Designing a nanobody against a bacterial DUF3830 family protein

Target sequence: MARKFEIGWPDFGVTIPVNLLDEENPQICEAFWQSLPFQTIFAASMSAGEMFKIPIPRTLPGAPPEKLVLFPEEPPGTILSLGMGSLLLKYGMTVEPFRIPRIARVPEEELDKLRNVAEKLREAYFFTKKIYIATLRRKE

Starting nanobody (VHH) sequence: QVQLQESGGGLVQAGGSLRLSCAASGNTFDFDLAGWYRQAPGKEREFVAAILWTGYASYADSVKGRFTISRDNAKNTVYLQMNSLKPEDTAVYYCASGLLDYWGQGTQVTVSS

Here is the predicted structure of the unmutated complex.
């Protein structure tokens, strides 16, 4: 049974549940789980597509080559680990053929909510300059 | 902010080799995923290779087996070893990091036939 956490944005009154991929990358998922709870921001990119880079409070271990996935082939809702204190969250199309270990998945029924929040976060990041704090915490 | 400086470009005959370097300075936190892109005259910029901080690499199909990306994390430097060069590899090569938010100024590679 996969462990769950949630991402909340108090300023929107929104919470999105997320499933850890414990069986796929157990060492990364355990290290990430131990870092919860924390607050962070979701940083958008002009060039990398419909995704966020998410600072986290610790480094995470790497993964063996067979556990890496091709970033543009991942569906929206995939969360991946860069290992050096960042996650990526893909909420739409990306094109860069990076190979990165994934650690979590937003459930399909939450993807419309994710898209709505993501559009607000992207607008704020580039245009309104308002900072929205995200909270990540264990769900159980 | 990270600053990126490429070096090692030049003119080489087909079949030759070059090694490019990309040195990162300033706040190198955004150098956790770094890579090389290239742009030939009149063409769109294309992906060449990327490397994670952990050392795992990705390559475009057009360069697999000929190019090798590597990194020295102690020096905050990424390298691109280019072997068996072809005229089609002629381009300006750019180092990029921070998920393409930070770019070097580019280094010219010219492969003559």
């Amino acid at each position: 049974m996969a462990r769950k956490f949630e991402i909340g944005w108090p300023d929107f009154g929104v919470t999105i549940p997320v499933n850890l991929l414990d069986e796929e990358n157990p060492q990364i998922c355990e290290a990430f789980w131990q870092s919860l709870p924390f607050q962070t921001i979701f940083a958008a990119s002009m060039s990398a597509g419909e995704m966020f880079k998410i600072p986290i409070p610790r480094t995470l271990p790497g993964a063996p080559p067979e556990k890496l996935v091709l970033f543009p082939e991942e569906p929206p809702g995939t969360i991946l680990s860069l290992g050096m204190g960042s996650l990526l969250l893909k909420y739409g199309m990306t094109v860069e053929p990076f190979r990165i270990p994934r650690i979590a998945r937003v459930p399909e029924e939450e993807l419309d909510k994710l898209r709505n929040v993501a559009e607000k976060l992207r607008e704020a990041y580039f245009f309104t300059k308002k900072i929205y704090i995200a909270t990540l915490r264990r769900k159980e | 902010q990270v600053q990126l400086q490429e070096s090692g470009g030049g003119l080489v005959q087909a079949g030759g080799s070059l090694r490019l370097s990309c040195a990162a300075s300033g706040n190198t936190f955004d150098f956790d995923l770094a890579g090389w892109y290239r742009q030939a005259p009149g063409k769109e910029r294309e992906f060449v290779a990327a490397i994670l901080w952990t050392g795992y690499a990705s390559y475009a199909d057009s360069v697999k087996g000929r190019f090798t990306i590597s990194r020295d994390n102690a020096k905050n430097t990424v390298y691109l070893q280019m072997n068996s060069l072809k005229p089609e590899d002629t381009a300006v090569y750019y180092c990029a990091s921070g998920l393409l938010d930070y770019w070097g100024q580019g280094t010219q590679v010219t492969v003559s036939s």

The site spans several target strands and loops. It offers the hydrophobic side chains of Met51, Leu82, Met84, Leu88, Phe98 and Ile100, the charges of Lys53 and Glu96, and exposed loop backbone. The starting binder meets it with all three CDR loops and part of its framework.

All structures and binding effects here are computed predictions, not experimental measurements. Numbering is sequential along each chain and follows no antibody scheme. Every swap is made in the binder, starting from the best design so far, called the parent.

1. We change serine 58 to alanine in CDR2, where the serine hydrogen-bonds to the backbone of target Arg99. All told, the mutant is predicted to bind more weakly, and the parent stays. No reliable pose emerges, but losing the hydroxyl plausibly costs that bond.

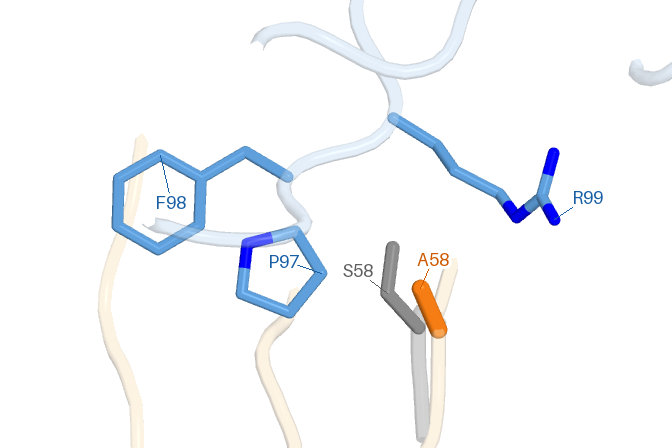
Serine 58 to alanine, overlaid on the parent's pose, with the old side chain gray, the new one orange, and target Pro97, Phe98 and Arg99 blue. Dashes in these pictures mark polar contacts in a single prediction; the text counts only contacts that most of the models share.

2. Leucine 52 to lysine alters a CDR2 residue resting against target Ile100. Under this swap the interface is expected to become far weaker, so leucine stays. The mutant cannot be placed with confidence; a charge is probably unwelcome on this hydrophobic patch.

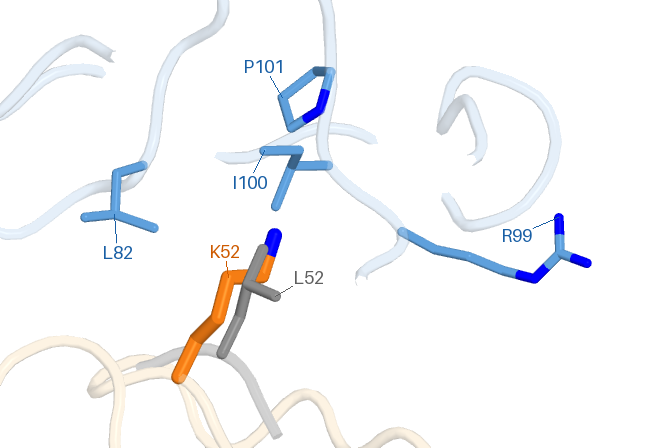
Leucine 52 to lysine, beside target Leu82 and Ile100.

3. This mutant pairs aspartate 32 to lysine with serine 58 to arginine. In CDR1, Asp32 forms a salt bridge with target Lys53 and touches Leu82 and Met84, while the binder's Ser58 bonds to the target's Arg99 backbone. The prediction is a much worse binder, and neither swap is kept. The pose is uncertain. Repulsion from Lys53 and crowding at position 58 are both possible, and we cannot separate them.

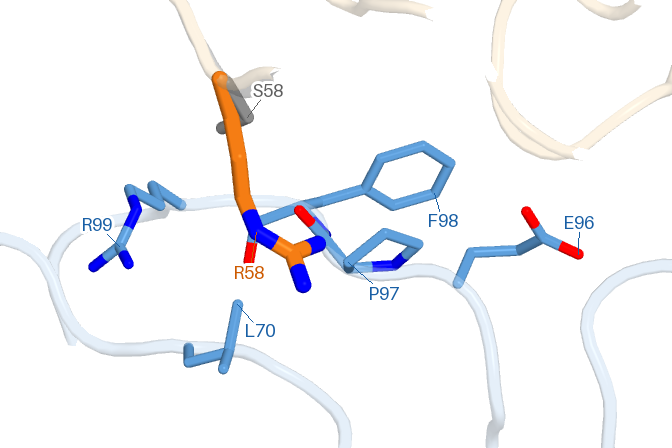
Serine 58 to arginine, overlaid on the parent's pose near target Glu96 through Arg99.

4. Leucine 33 to phenylalanine enlarges a CDR1 side chain lying against target Leu82 and Phe98. Carrying it, the modelled complex appears less stable than the parent, which we retain. There is no dependable pose to inspect, though the ring may be too bulky here.

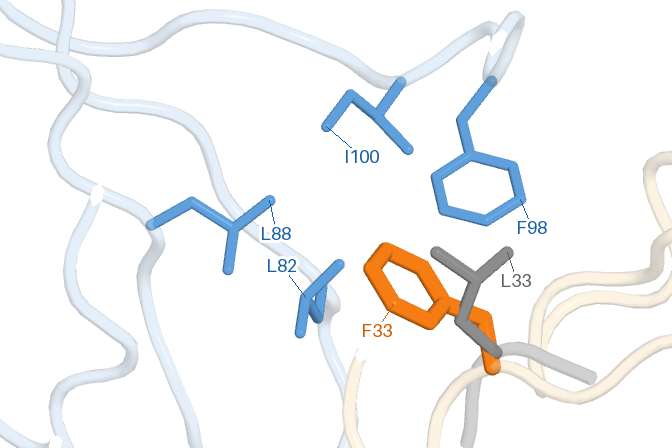
Leucine 33 to phenylalanine, near target Leu82, Leu88 and Phe98.

5. Three swaps come together: tyrosine 56 to asparagine and alanine 57 to valine in CDR2, and leucine 100 to glycine in CDR3. Tyr56 bonds to the target's Ala63 backbone and covers Ala63, Pro64, Pro65 and Leu68. Ala57 grazes target Arg99, and Leu100 contacts target Ser47 and Glu96, with a backbone hydrogen bond to Ser47. The resulting interface is predicted to be far more stable, and this mutant becomes the parent. Asn56 keeps the Ala63 bond and Leu68 contact, Val57 only brushes the target, and Gly100 keeps the Ser47 bond. The binder's Leu52, Trp53 and Thr54 gain contacts with target Leu82, Thr59 and Gly83, respectively. CDR2 may be settling closer, but no single swap can take the credit.

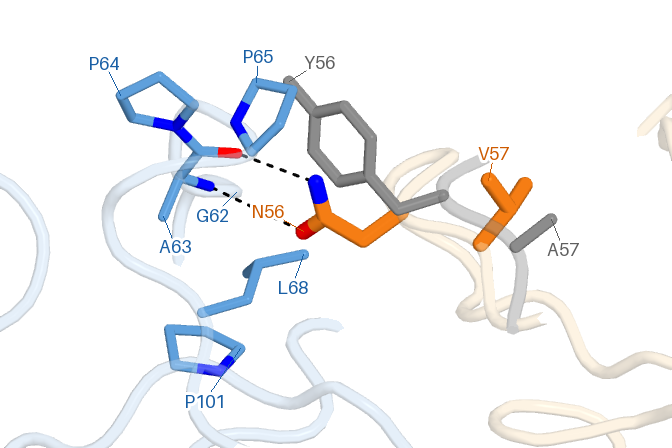
Tyrosine 56 to asparagine and alanine 57 to valine, near target Ala63, Pro64, Pro65 and Leu68.

6. We change glycine 100 to proline, where the glycine backbone bonds to target Ser47. Once proline is introduced, the nanobody becomes a tighter binder in the prediction, and the swap carries forward. Pro100 retains the bond and leans on target Glu96, although the binder's Leu52 leaves target Leu82. Added packing and a stiffer loop may both help.

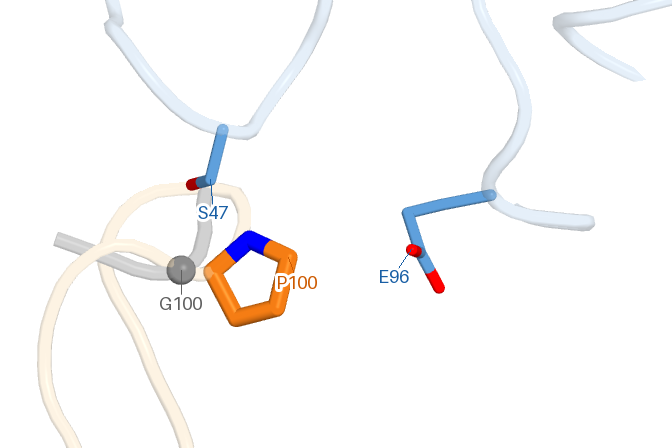
Glycine 100 to proline, with target Ser47 and Glu96.

7. Aspartate 32 to glutamine replaces a residue that pairs with target Lys53, touches Leu82 and Met84, and in this parent hydrogen-bonds to Ser86. Overall, the mutant is computed to bind more weakly and is set aside. Gln32 keeps the packing and the Ser86 bond and adds a bond to the Met84 backbone. However, the salt bridge goes, and the binder's Phe29 loses its contacts with target Lys53 and Pro55. Negative charge seems useful here.

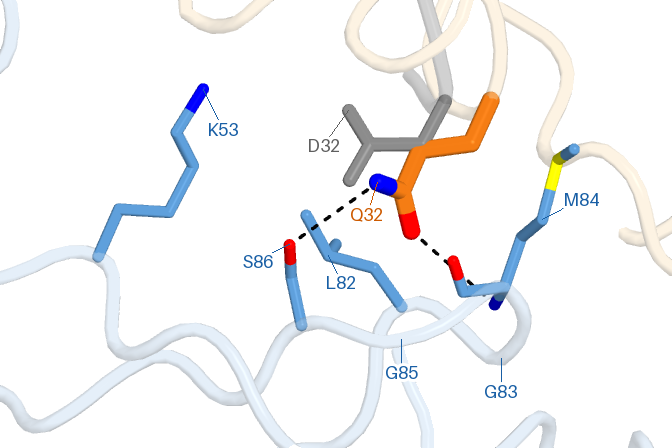
Aspartate 32 to glutamine, with target Lys53, Met84 and Ser86.

8. Threonine 28 to glutamate changes a CDR1 residue that just grazes target Met84. Under this swap the interface is expected to be about as strong as before, and the parent stands. Glu28 is equally peripheral. The binder's Asp30 loses its salt bridge to target Lys53, and Asp101 its bonds to target Ser45 and Ser47. The contacts do not explain why this costs so little.

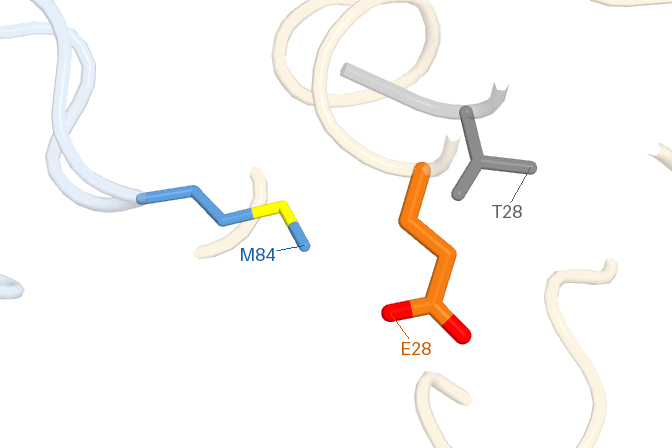
Threonine 28 to glutamate, beside target Met84.

9. We combine leucine 33 to isoleucine, leucine 52 to valine and tryptophan 53 to isoleucine. Leu33 touches target Leu82 and Phe98, Leu52 touches target Ile100, and Trp53 spreads over target Thr59, Gly83 and Met84. The mutant is predicted to be a much worse binder and is dropped. Ile33 keeps both partners, Val52 trades Ile100 for Leu82, and Ile53 reaches only Met84, which the binder's Asp32 no longer touches. The smaller CDR2 side chains may cover too little surface, though neither is tested alone.

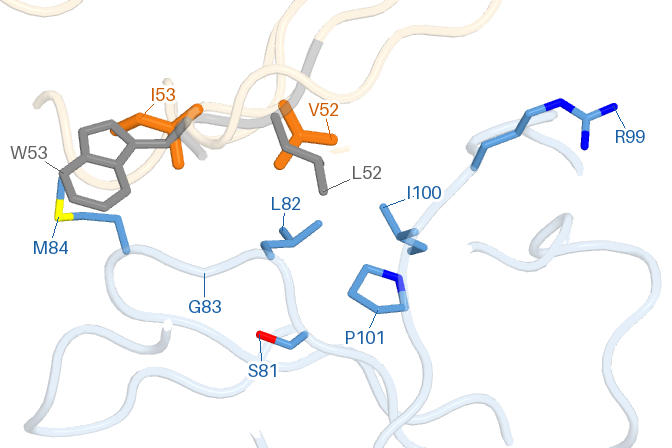
Tryptophan 53 to isoleucine and leucine 52 to valine, near target Leu82, Met84 and Ile100.

10. Leucine 99 to arginine alters a CDR3 residue nestled among target Met51, Lys53, Leu88 and Phe98. The modelled interface afterward is less stable, so leucine remains. Arg99 of the binder bonds to the backbones of target Ala43 and Ala44 and adds packing on Ser45 and Ala48, but loses Phe98. These gains probably cannot pay for putting a positive charge in a greasy spot beside Lys53.

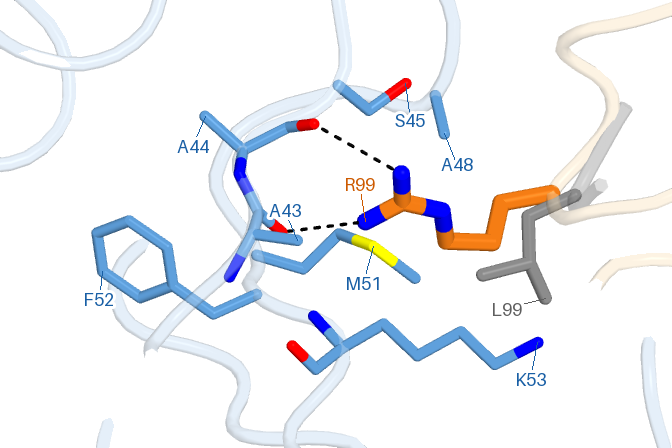
Leucine 99 to arginine, with target Ala43, Ala44, Met51 and Lys53.

11. We change serine 58 to phenylalanine, where the serine rests on target Arg99 and bonds to its backbone. With the ring introduced, predicted binding becomes far weaker, and the parent is unchanged. No trustworthy pose results. Taken with the alanine and arginine mutants, this suggests that both small size and the hydroxyl matter.

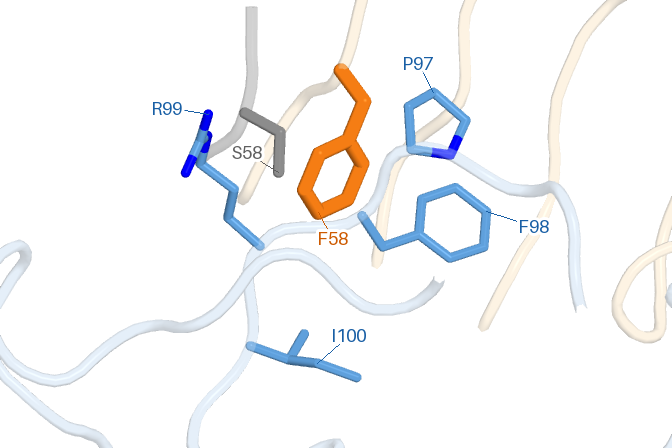
Serine 58 to phenylalanine, beside target Pro97 through Ile100.

12. This mutant joins aspartate 32 to glutamate with leucine 33 to isoleucine. Asp32 engages target Lys53, Leu82, Met84 and Ser86, while Leu33 contacts target Leu82 and Phe98. All told, it is predicted to bind more strongly and becomes the parent. Glu32 gives up the salt bridge but keeps the other contacts and bonds to the backbones of target Met84, Gly85 and Ser86. Ile33 touches only Phe98, and the binder's Leu52 regains target Leu82, while its Phe29 and Asp101 shed some contacts. The longer acid plausibly reaches the loop backbone better, although isoleucine may contribute too.

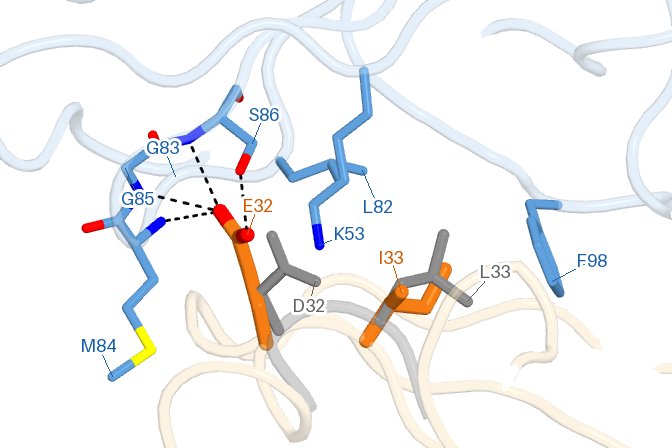
Aspartate 32 to glutamate and leucine 33 to isoleucine, with target Lys53, Leu82 through Ser86, and Phe98.

13. We pair threonine 28 to serine with glutamate 32 to histidine. Thr28 skims target Met84, and Glu32 hydrogen-bonds along target Met84 to Ser86. Under these swaps the interface is expected to become far weaker, so both are discarded. Ser28 makes no lasting contact, and His32 touches target Lys53, Leu82 and Met84 without hydrogen bonds. The binder's Leu52 and Trp53 also lose target Ile100 and Gly83, respectively. Loss of the acid and its bonds is the likelier cause.

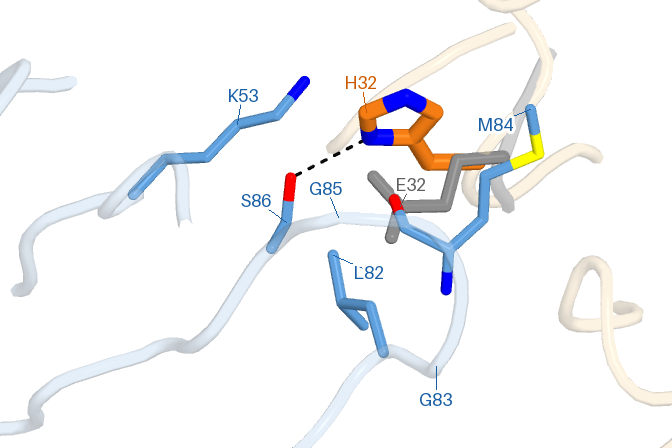
Glutamate 32 to histidine, with target Lys53 and Leu82 through Ser86.

14. Phenylalanine 29 to leucine comes with leucine 52 to phenylalanine. In CDR1, Phe29 lies on target Met84 and Gly85, while Leu52 spans target Leu82 and Ile100. The computed verdict is a much worse binder, and we keep the parent. Leu29 scarcely reaches Met84, and Glu32 loses its packing and backbone bond with target Ser86. Phe52 adds target Phe98 and Ile33 adds target Leu82, so new contacts alone guarantee nothing. A loosened CDR1 or crowding at position 52 could be responsible.

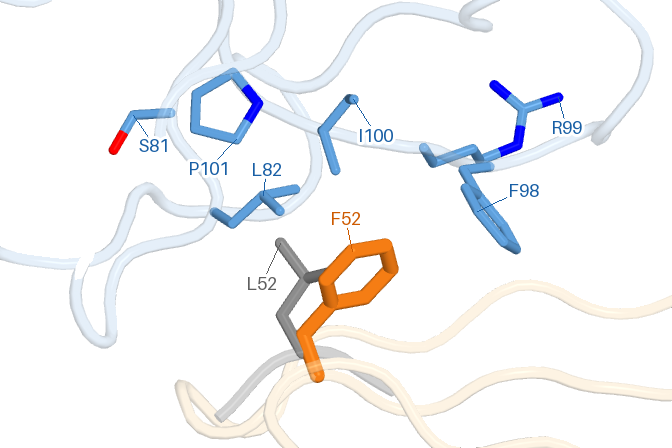
Leucine 52 to phenylalanine, among target Leu82, Phe98 and Ile100.

15. We combine alanine 50 to valine with asparagine 56 to tyrosine, both in CDR2. Ala50 sits against target Phe98, and Asn56 bonds to the target's Ala63 backbone and touches Leu68. The resulting interface is predicted to be far less stable, and neither swap survives. Without a secure pose, we can only suspect that valine crowds Phe98 or that tyrosine hinders the close seating of CDR2.

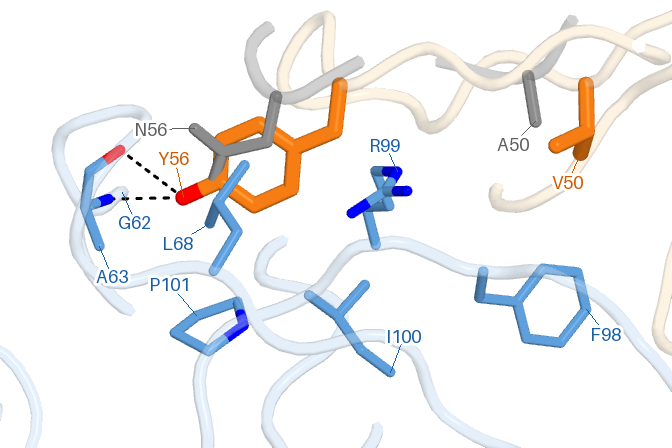
Asparagine 56 to tyrosine and alanine 50 to valine, near target Ala63, Leu68 and Phe98.

16. Asparagine 56 to glycine accompanies proline 100 to arginine. Asn56 engages target Ala63 and Leu68, and Pro100 engages target Ser47 and Glu96. Once both are introduced, the nanobody is modelled as a weaker binder, and the parent holds. Arg100 bonds to the Ser47 backbone and forms a salt bridge with Glu96, but Gly56 loses the Ala63 bond and merely brushes Leu68. The binder's Ser58 shifts its bond from target Arg99 to Pro97, and Leu52 leaves target Leu82. More flexible loops may outweigh the new charge pair.

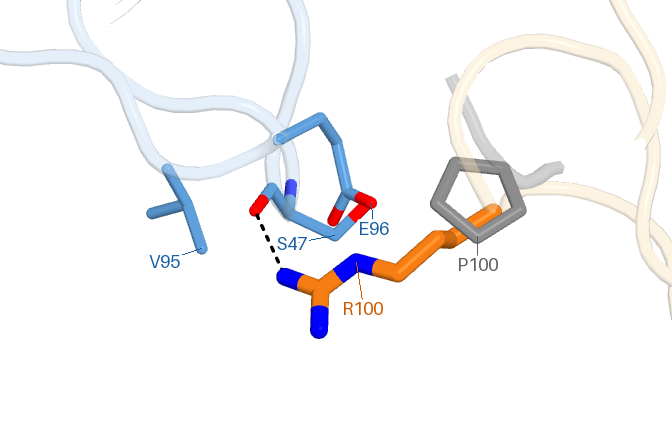
Proline 100 to arginine, with target Ser47, Val95 and Glu96.

The best design overall is mutant 12, predicted to bind far better than the start and with a confidently modelled interface. It differs from the start by Glu32, Ile33, Asn56, Val57 and Pro100.

Final sequence: QVQLQESGGGLVQAGGSLRLSCAASGNTFDFEIAGWYRQAPGKEREFVAAILWTGNVSYADSVKGRFTISRDNAKNTVYLQMNSLKPEDTAVYYCASGLPDYWGQGTQVTVSS

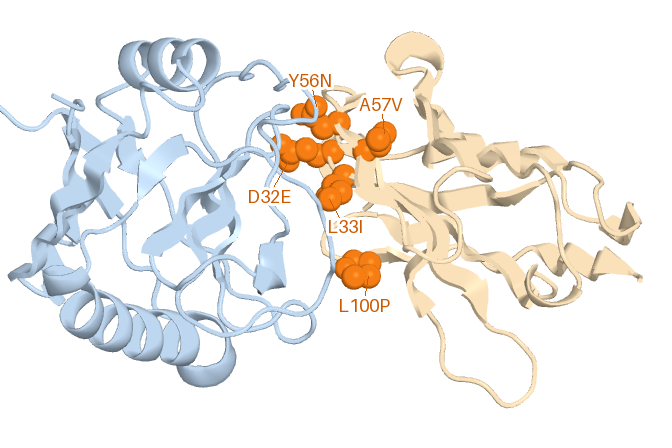
The final complex, with the target pale blue, the binder pale orange, and side chains that differ from the start as orange spheres.

The predictions favor a closely fitted hydrophobic surface around target Phe98, supplied by the binder's Ile33, Phe47, Ala50 and Leu99, with Leu52 alongside. Aromatic Phe29 and Trp53 cover the target's Met84 loop, although they were changed only in combination with other swaps. Framework Tyr37 bonds to target Glu96 and, like Phe47, is untested.

Among the binder's remaining contacts, the predictions favor hydrogen bonds to target backbone: an acid at 32, best as glutamate together with Ile33, serine at 58, and asparagine at 56 in the company of Val57. At 100 they prefer proline to glycine. They disfavor positive charge at 52 or 99, loss of the acid at 32, and aromatic bulk at 33 or 58.